Interviewer: What is the target, and where does the binder sit?

Designer: It is a heme-degrading domain-containing protein from Micrococcaceae. The site combines helices, loops and a little strand, and our 63-residue minibinder meets it mainly through its first helix and the following loop. All structures and binding changes here are computed by a model, not measured.

Interviewer: The target sequence is: MEGSLEASIARIEAEVRELQFPGFSLDDALNLGLLLVELGKERSLPIAIDITKGEQVLFHVALPGATPDNGHWIRAKQRTAARYEVPSLLVGLRGRLGGGRIEDNAWFDQSRYAAHGGAFPIYVTGVGAVATVTVSGLPQLQDHDLVVEALRDILGSSLRD

The starting binder is: MVKVTVEGKEFEFPKGTPVNNVVEHYEHAFGIDFEIDEEEALLITEEAIKKVAEEVAEFLRRQ

Co-folded model of the target and the binder:
């Protein structure tokens, strides 16, 4: 990710506006999860992948090279994305606008939340955020960008129609 | 296990953990965004993990 903080924020905000589902079924969750597995395997990425709706896990896998900490960070990034209803990267970037970091605030519980890239809400047009897709195992910008790539792939032809 | 200390924080990684996964650990520990080269990202050696630790330490000192 290059450019100013404000440019990065604007890019993620544009991704949020772009990446909207007409609905989100269990089959959609399965297909999205399998696409991420395919990308991870083809590129030898040491990632864990999760799709969760509220308390219901819809998809979860750890690929070779992932560590137990990746599972912890999936839940932490997922909590952040669910709490703020935006990508976890965007929470972190916005927290830096004042010159500090959201993690520096005493009220931000780093044992449960992580404002790092890799969690992205599943938005349904007319409804809002209904689930979260999360990747952990790469530097945070790559975690975020992999999720965006998969979402864009699933939605790309539909969004142009 | 590969043991590394960066800026007073200790880390342990299973042998063979790729550098790109290791970098995410450092990012969480220090609240940073750290880029690595594509050639470095998939290296699995103890030397590579420790080299990236030195790069992260230098990055932190420059903030």
């Amino acid at each position: 990710m290059e450019g100013s903080l404000e440019a990065s924020i604007a890019r993620i905000e544009a991704e949020v506006r772009e990446l909207q589902f007409p609905g989100f079924s269990l089959d959609d969750a399965l297909n999205l999860g399998l696409l991420l597995v395919e990308l991870g395997k083809e590129r030898s990425l040491p990632i864990a992948i999760d799709i969760t709706k509220g308390e219901q896990v819809l998809f979860h896998v750890a690929l070779p090279g992932a560590t137990p900490d990746n599972g912890h960070w999936i839940r932490a990034k997922q909590r952040t994305a669910a709490r703020y209803e935006v990508p976890s990267l965007l929470v972190g970037l916005r927290g830096r606008l004042g010159g500090g970091r959201i993690e520096d605030n005493a009220w931000f519980d780093q044992s449960r939340y992580a404002a790092h890239g890799g969690a992205f809400p599943i938005y349904v047009t007319g409804v809002g955020a209904v689930a979260t897709v999360t990747v952990s195992g790469l530097p945070q910008l790559q975690d975020h960008d992999l999720v965006v790539e998969a979402l864009r792939d699933i939605l790309g032809s539909s969004l142009r129609d | 296990m590969v043991k590394v200390t960066v800026e007073g924080k200790e880390f342990e990684f299973p042998k063979g953990t790729p550098v790109n996964n290791v970098v995410e650990h450092y990012e969480h520990a220090f609240g940073i965004d750290f880029e690595i080269d594509e050639e470095e990202a998939l290296l699995i050696t103890e030397e590579a993990i420790k080299k990236v630790a030195e790069e992260v330490a230098e990055f932190l000192r420059r903030q």

Take His25Lys. Should I order it, or is the starting design predicted to bind better?

Designer: His25, in the binder's first helix, hydrogen-bonds to target Thr67 and Asp69 and rests against Trp73. Predicted binding drops sharply, and the model cannot place the variant reliably. Lysine could pair with Asp69, but here that apparently cannot replace the ring's contacts.

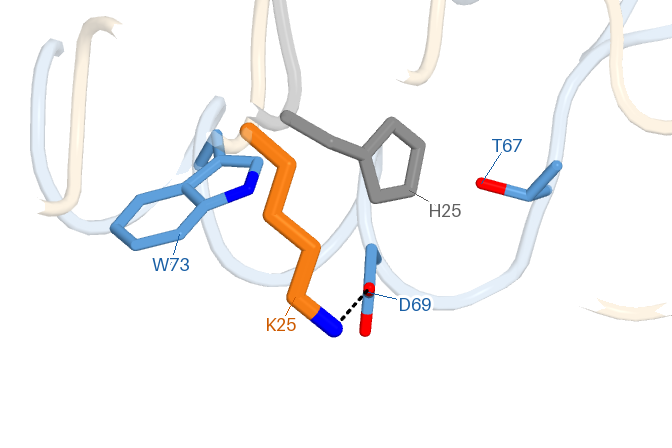
His25Lys near target Thr67, Asp69 and Trp73, with the old side chain gray, the new one orange and target residues blue. The close-ups each come from a single predicted structure, whose polar contacts are dashed; a bond that most other predictions lack is treated as absent in the text.

Interviewer: Is Glu27Met expected to enhance or reduce affinity?

Designer: Glu27, on the same helix, lies against target Pro139 and Gln140 and hydrogen-bonds to the Gln140 backbone. The swap is expected to be strongly reducing, with no dependable pose. Methionine probably cannot replace that bond.

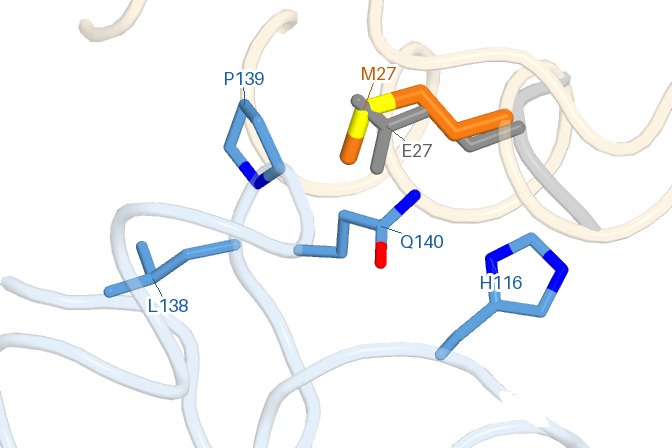
Glu27Met, overlaid on the earlier pose, near target Pro139 and Gln140.

Interviewer: Does Asn21Gln bind more tightly in the model?

Designer: The binder's helical Asn21 hydrogen-bonds to target Asn70 and the backbones of Pro46 and Gly137. No, predicted binding is much weaker, and the placement is uncertain. Glutamine keeps the amide but adds a carbon, which may misalign it in this setting.

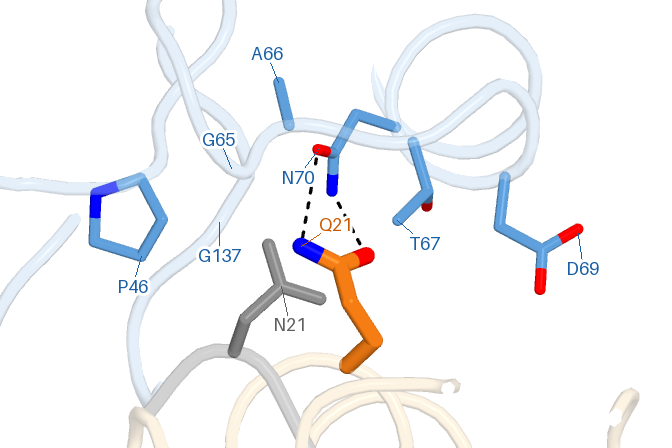
Asn21Gln near target Pro46, Asn70 and Gly137.

Interviewer: Would Glu35Ile be a better or worse order?

Designer: Glu35, in the binder's loop, only grazes target Leu141. The prediction is far worse, without a trustworthy pose. So faint a contact doesn't explain the loss.

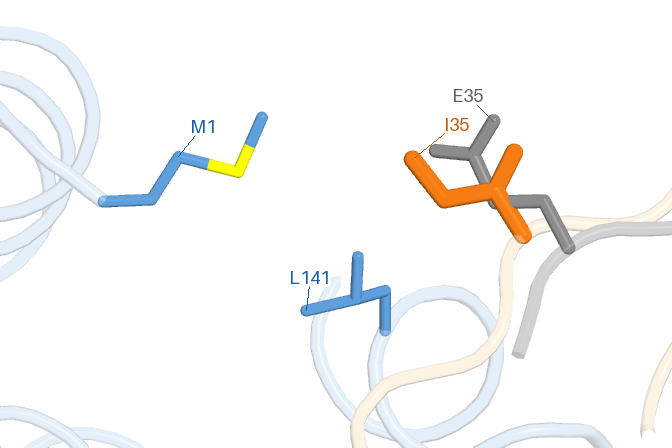
Glu35Ile near target Leu141.

Interviewer: Which way is Glu27His expected to move affinity?

Designer: It replaces the glutamate that reaches the target's Gln140 backbone. The expected reduction is large, and the docking is unresolved. Histidine can hydrogen-bond, but like methionine it may lack the right geometry.

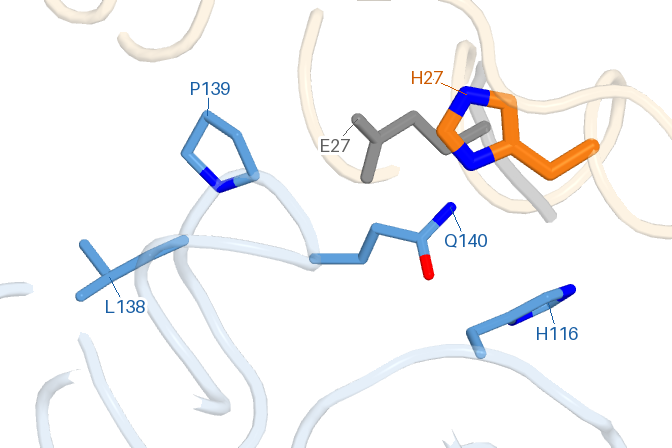
Glu27His near target Pro139 and Gln140.

Interviewer: Is Asn21Gln/His25Lys/Asp33Thr predicted to bind more tightly?

Designer: Besides Asn21's hydrogen bonds and His25's hold on target Thr67 and Asp69, this alters loop residue Asp33, which touches target Leu141. No, modelled binding is much weaker, with no reliable arrangement. The first two swaps each lose alone, so Asp33Thr's share is unknown.

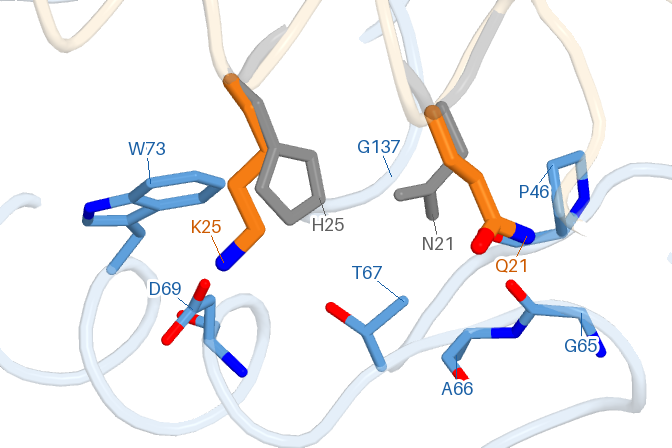
Asn21Gln and His25Lys, overlaid on the earlier pose, near target Pro46, Asp69 and Trp73.

Interviewer: If I order His25Tyr, should I expect better or worse?

Designer: This exchanges the ring beside target Thr67, Asp69 and Trp73 for a larger one. Predicted binding falls steeply, and no pose is convincing. Aromatic character alone seems insufficient.

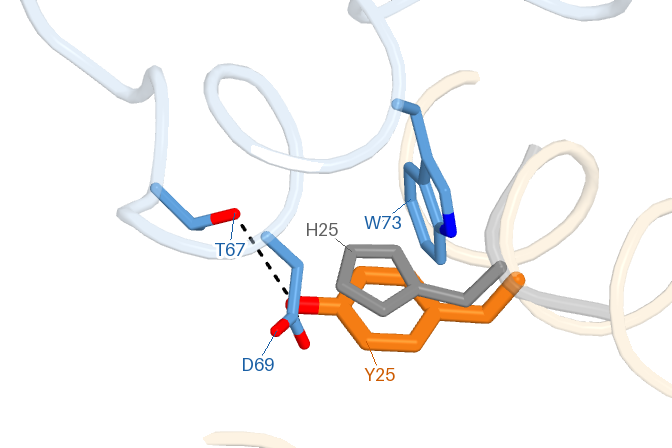
His25Tyr near target Thr67, Asp69 and Trp73.

Interviewer: Is Asn20Ser expected to be enhancing or reducing?

Designer: Asn20, in the first helix, leans on target Pro46 and Leu138. The swap is expected to be reducing, though less severely than the preceding ones. Its pose is uncertain, so the cause is unclear.

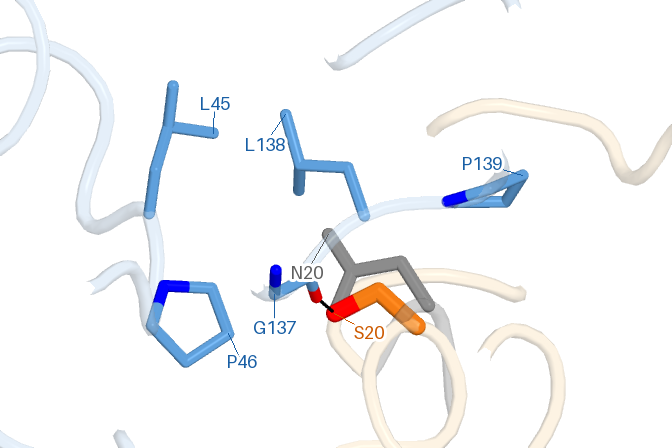
Asn20Ser near target Pro46 and Leu138.

Interviewer: Does the model have Gly31His binding more tightly?

Designer: Gly31, in the loop after that helix, offers only a backbone hydrogen bond to target Arg101. Yes, predicted binding is much tighter. Histidine settles against target Arg101 and Glu103 and hydrogen-bonds to Gln110 and His116, probably filling a polar space that glycine leaves empty. This becomes the running best.

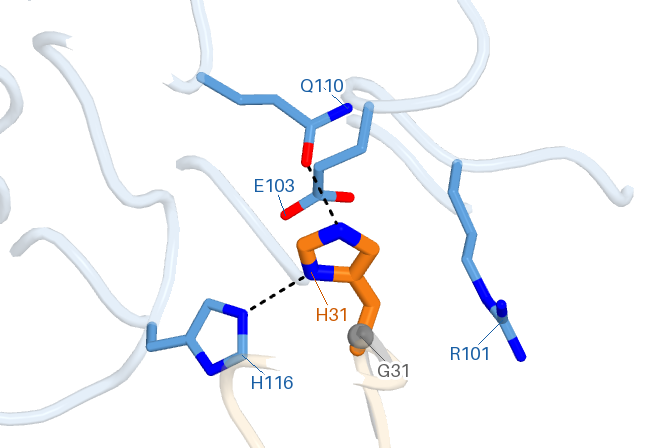
Gly31His near target Arg101, Glu103, Gln110 and His116.

Interviewer: Would you order Asn21Gln/His31Gly/Ile36Val over that?

Designer: Asn21 bonds to target Asn70 and nearby backbone, His31 makes the contacts just described, and loop residue Ile36 brushes target Pro139 and Gln142. The prediction is far worse, with no secure placement. Giving up His31 probably hurts, though the swaps' effects can't be separated.

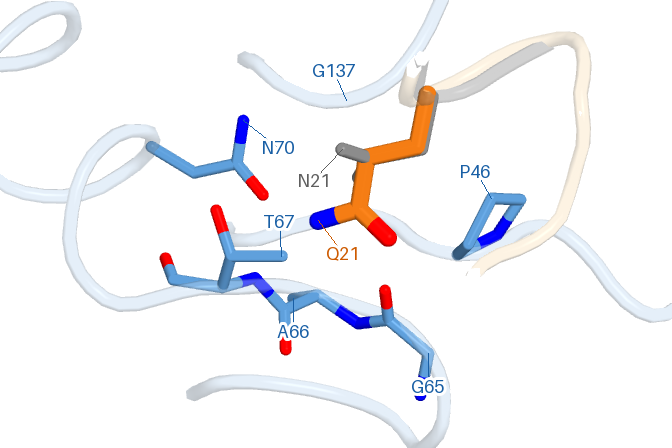
Asn21Gln, overlaid on the earlier pose, near target Pro46, Asn70 and Gly137.

Interviewer: What is the expected effect of Glu24Lys/Glu27Gln/Phe30Asn?

Designer: All are in the first helix. Glu24 forms a salt bridge with target Lys77 and hydrogen-bonds to Asn70, Ser136 and the Gly137 backbone, although it sits near the like-charged Asp143. Glu27 bonds to the target's Gln140 backbone, and Phe30's backbone to Arg101. Affinity is expected to fall greatly, and the pose is unsettled. Reversing the charge facing Lys77 is a plausible cause, but it isn't isolated.

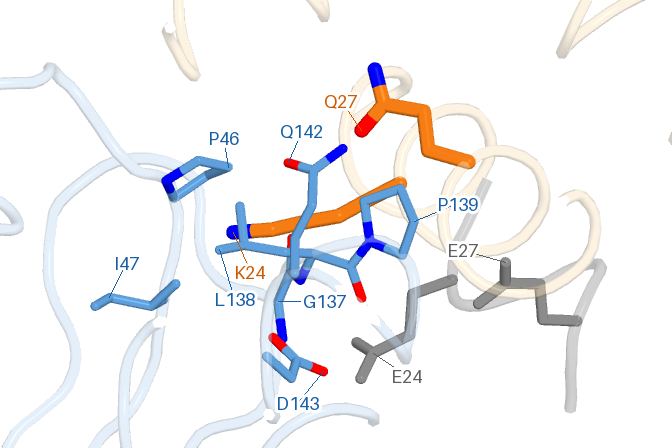
Glu24Lys and Glu27Gln, overlaid on the earlier pose, near target Gly137, Pro139 and Asp143.

Interviewer: With His31 present, is Asn21Gln alone predicted to bind more tightly?

Designer: Asn21 still links target Pro46, Asn70 and Gly137. No, computed binding is much weaker, again without a credible pose. His31 apparently isn't enough to accommodate the longer amide.

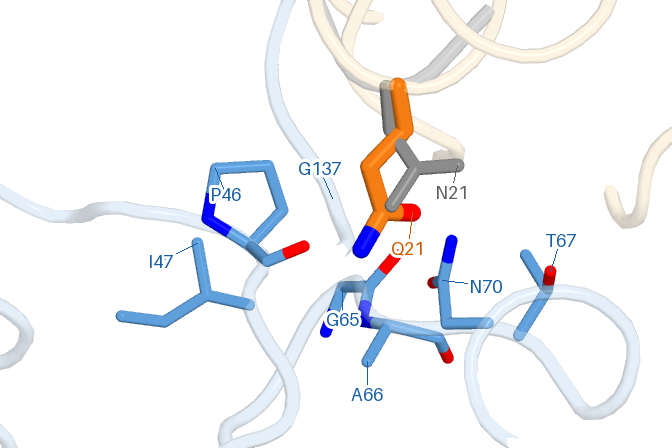
Asn21Gln, overlaid on the earlier pose, near target Pro46, Gly65, Asn70 and Gly137.

Interviewer: Is His28Trp a better or worse one to order?

Designer: His28, in the first helix, nestles against target Trp73 and His116. Predicted binding is far worse, and the model finds no clear fit. Tryptophan may be too bulky between those rings.

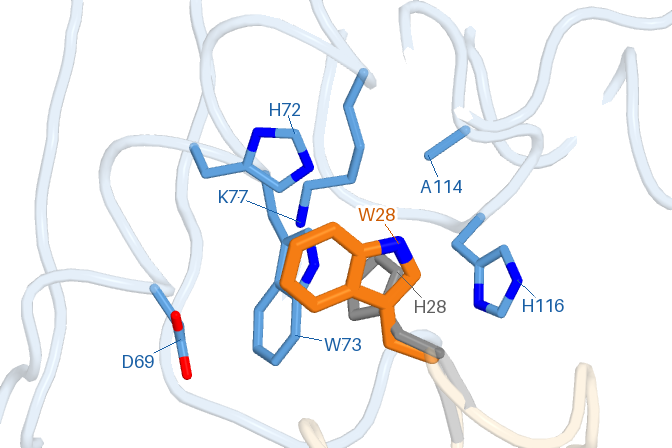
His28Trp, overlaid on the earlier pose, near target Trp73 and His116.

Interviewer: Is Asn20Gly/Asn21Gln/His25Lys expected to enhance or reduce affinity?

Designer: Asn20 touches target Pro46 and Leu138, Asn21 bonds to Pro46, Asn70 and Gly137, and His25 to Thr67 and Asp69. The combination is expected to be enhancing, and becomes the running best.

Gly20 skims the target's Gly137 to Pro139 stretch. Gln21 keeps the bonds to Asn70 and the Pro46 backbone, and trades those to Gly137 for one to the Gly65 backbone. Lys25 forms a salt bridge with Asp69 and lies along Trp73. Binder Asp33, Glu35 and Ile36 gain contact with target Gln140, Leu141 and Pro139 respectively, while binder Pro18 loses Gly65 and Leu42 eases off Ser44.

Interviewer: How does that square with the single swaps?

Designer: Removing the side chain at 20 may let the helix settle differently and accommodate the longer residues. That is an inference, since Gly20 never appears alone.

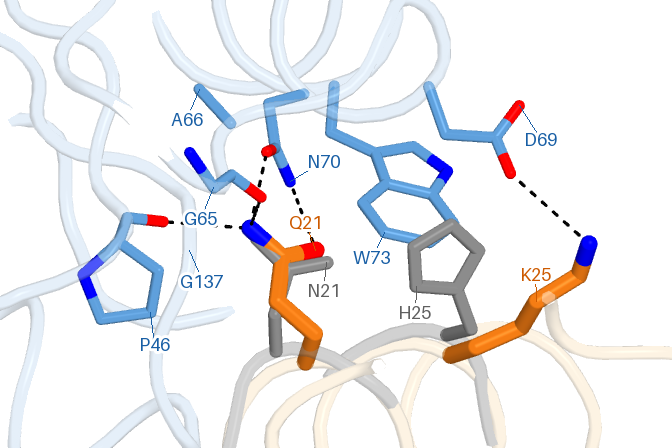
Asn21Gln and His25Lys near target Pro46, Gly65, Asp69, Asn70 and Trp73.

Interviewer: Does Pro18Val/His31Ala/Leu42Trp bind more tightly in the model?

Designer: Pro18, in a loop, touches target Pro46. His31 bonds to target Gln110 and His116, and through its backbone to Arg96 and Arg101. Leu42, in the second helix, grazes target Arg43 through Pro46. No, predicted binding is much weaker, with no firm pose. Losing the histidine ring could matter, but so could either other swap.

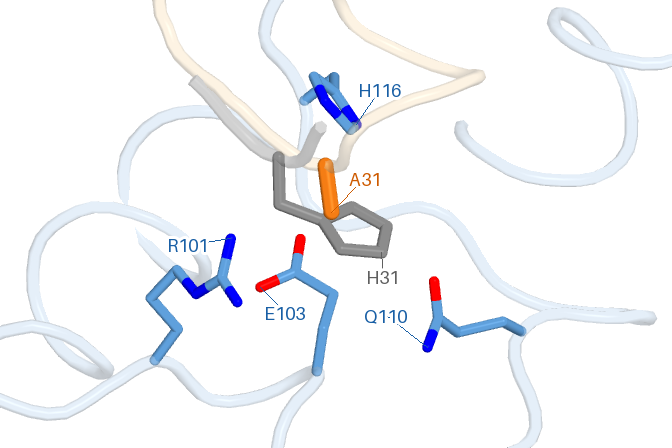
His31Ala near target Arg101, Glu103, Gln110 and His116.

Interviewer: Should I expect better or worse if I order Val23Ile?

Designer: Val23, in the first helix, sits against target Pro139. Neither, the prediction is about the same. Isoleucine keeps that contact, while binder Glu38 gains target Gln142 and Ile36 loses Pro139. Either branched hydrophobic residue seems to suit the proline ring, and the running best keeps valine.

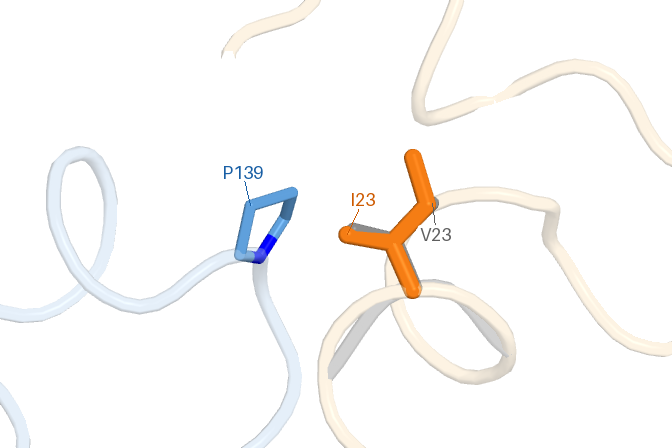
Val23Ile near target Pro139.

Interviewer: On this running best, is Glu27Met expected to be enhancing or reducing?

Designer: Glu27 still meets target Pro139 and the Gln140 backbone. The swap is expected to be strongly reducing, with an indeterminate pose. As before, the missing hydrogen bond is a likely reason.

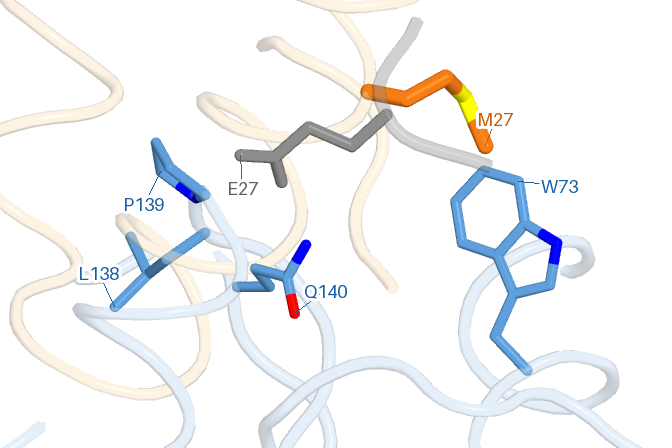
Glu27Met, overlaid on the earlier pose, near target Pro139 and Gln140.

Interviewer: Is Leu42Tyr predicted to bind more tightly?

Designer: Leu42 has only glancing contact with target Arg43 through Pro46. No, modelled binding is much weaker. Tyrosine does rest against target Leu45, so the contacts don't explain the drop.

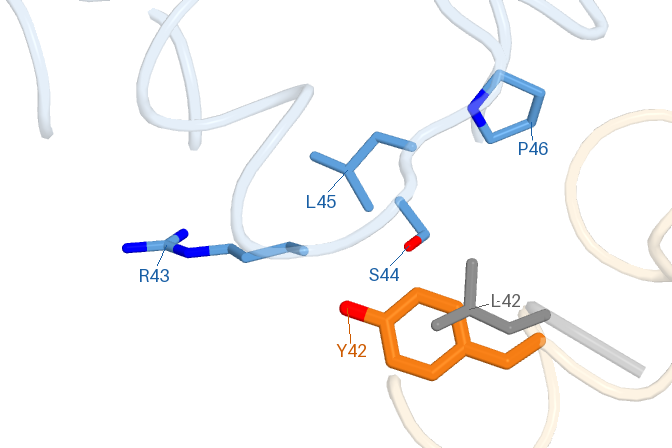
Leu42Tyr near target Arg43, Ser44, Leu45 and Pro46.

Interviewer: And would Gln21Asp be a better or worse order?

Designer: Gln21 bonds to target Asn70 and the Pro46 and Gly65 backbones. Predicted binding drops heavily, and the placement is doubtful. Aspartate is shorter and, unlike either amide, cannot donate hydrogen bonds to backbone carbonyls, which may be the problem.

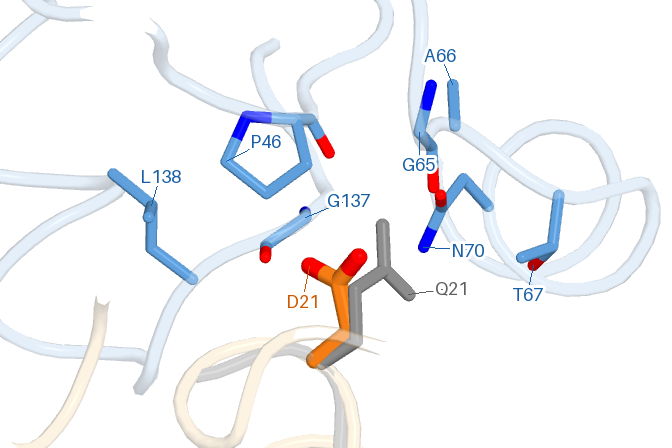
Gln21Asp, overlaid on the earlier pose, near target Pro46, Gly65 and Asn70.

Interviewer: Which design comes out best overall?

Designer: The one carrying Asn20Gly/Asn21Gln/His25Lys/Gly31His. It is predicted to bind far better than the start, with a confidently modelled interface.

Its sequence is: MVKVTVEGKEFEFPKGTPVGQVVEKYEHAFHIDFEIDEEEALLITEEAIKKVAEEVAEFLRRQ

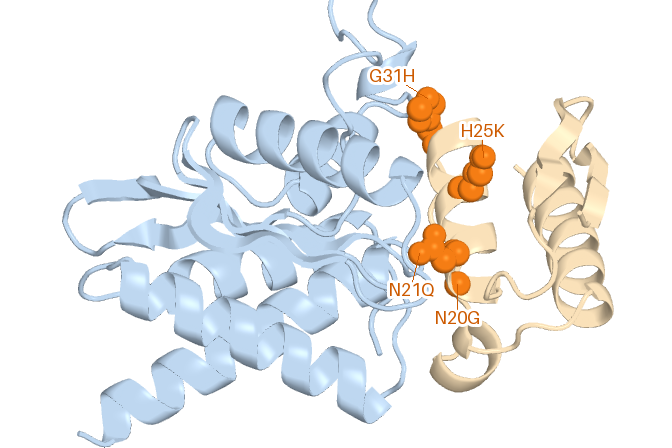
The final complex, with the target pale blue, the binder pale orange and side chains that differ from the start as orange spheres.

Interviewer: So what does this target want from a binder?

Designer: The predictions favor a largely polar first helix. Binder Glu24 pairs with target Lys77, Glu27 reaches the Gln140 backbone, and a modest ring at 28 fits against Trp73 and His116. Valine or isoleucine at 23 covers target Pro139. In the following loop, histidine at 31 gives the clearest single gain, bonding to target Gln110 and His116.

They also favor Gly20, Gln21 and Lys25 as a set, with an amide toward target Asn70 and nearby backbone and a positive charge toward Asp69. They disfavor Gln21 or Lys25 introduced alone, serine at 20, aspartate at 21, methionine or histidine at 27, and larger aromatics at 25, 28 or 42. Even a marginal contact is no guarantee of a safe swap, as Glu35Ile and Leu42Tyr suggest.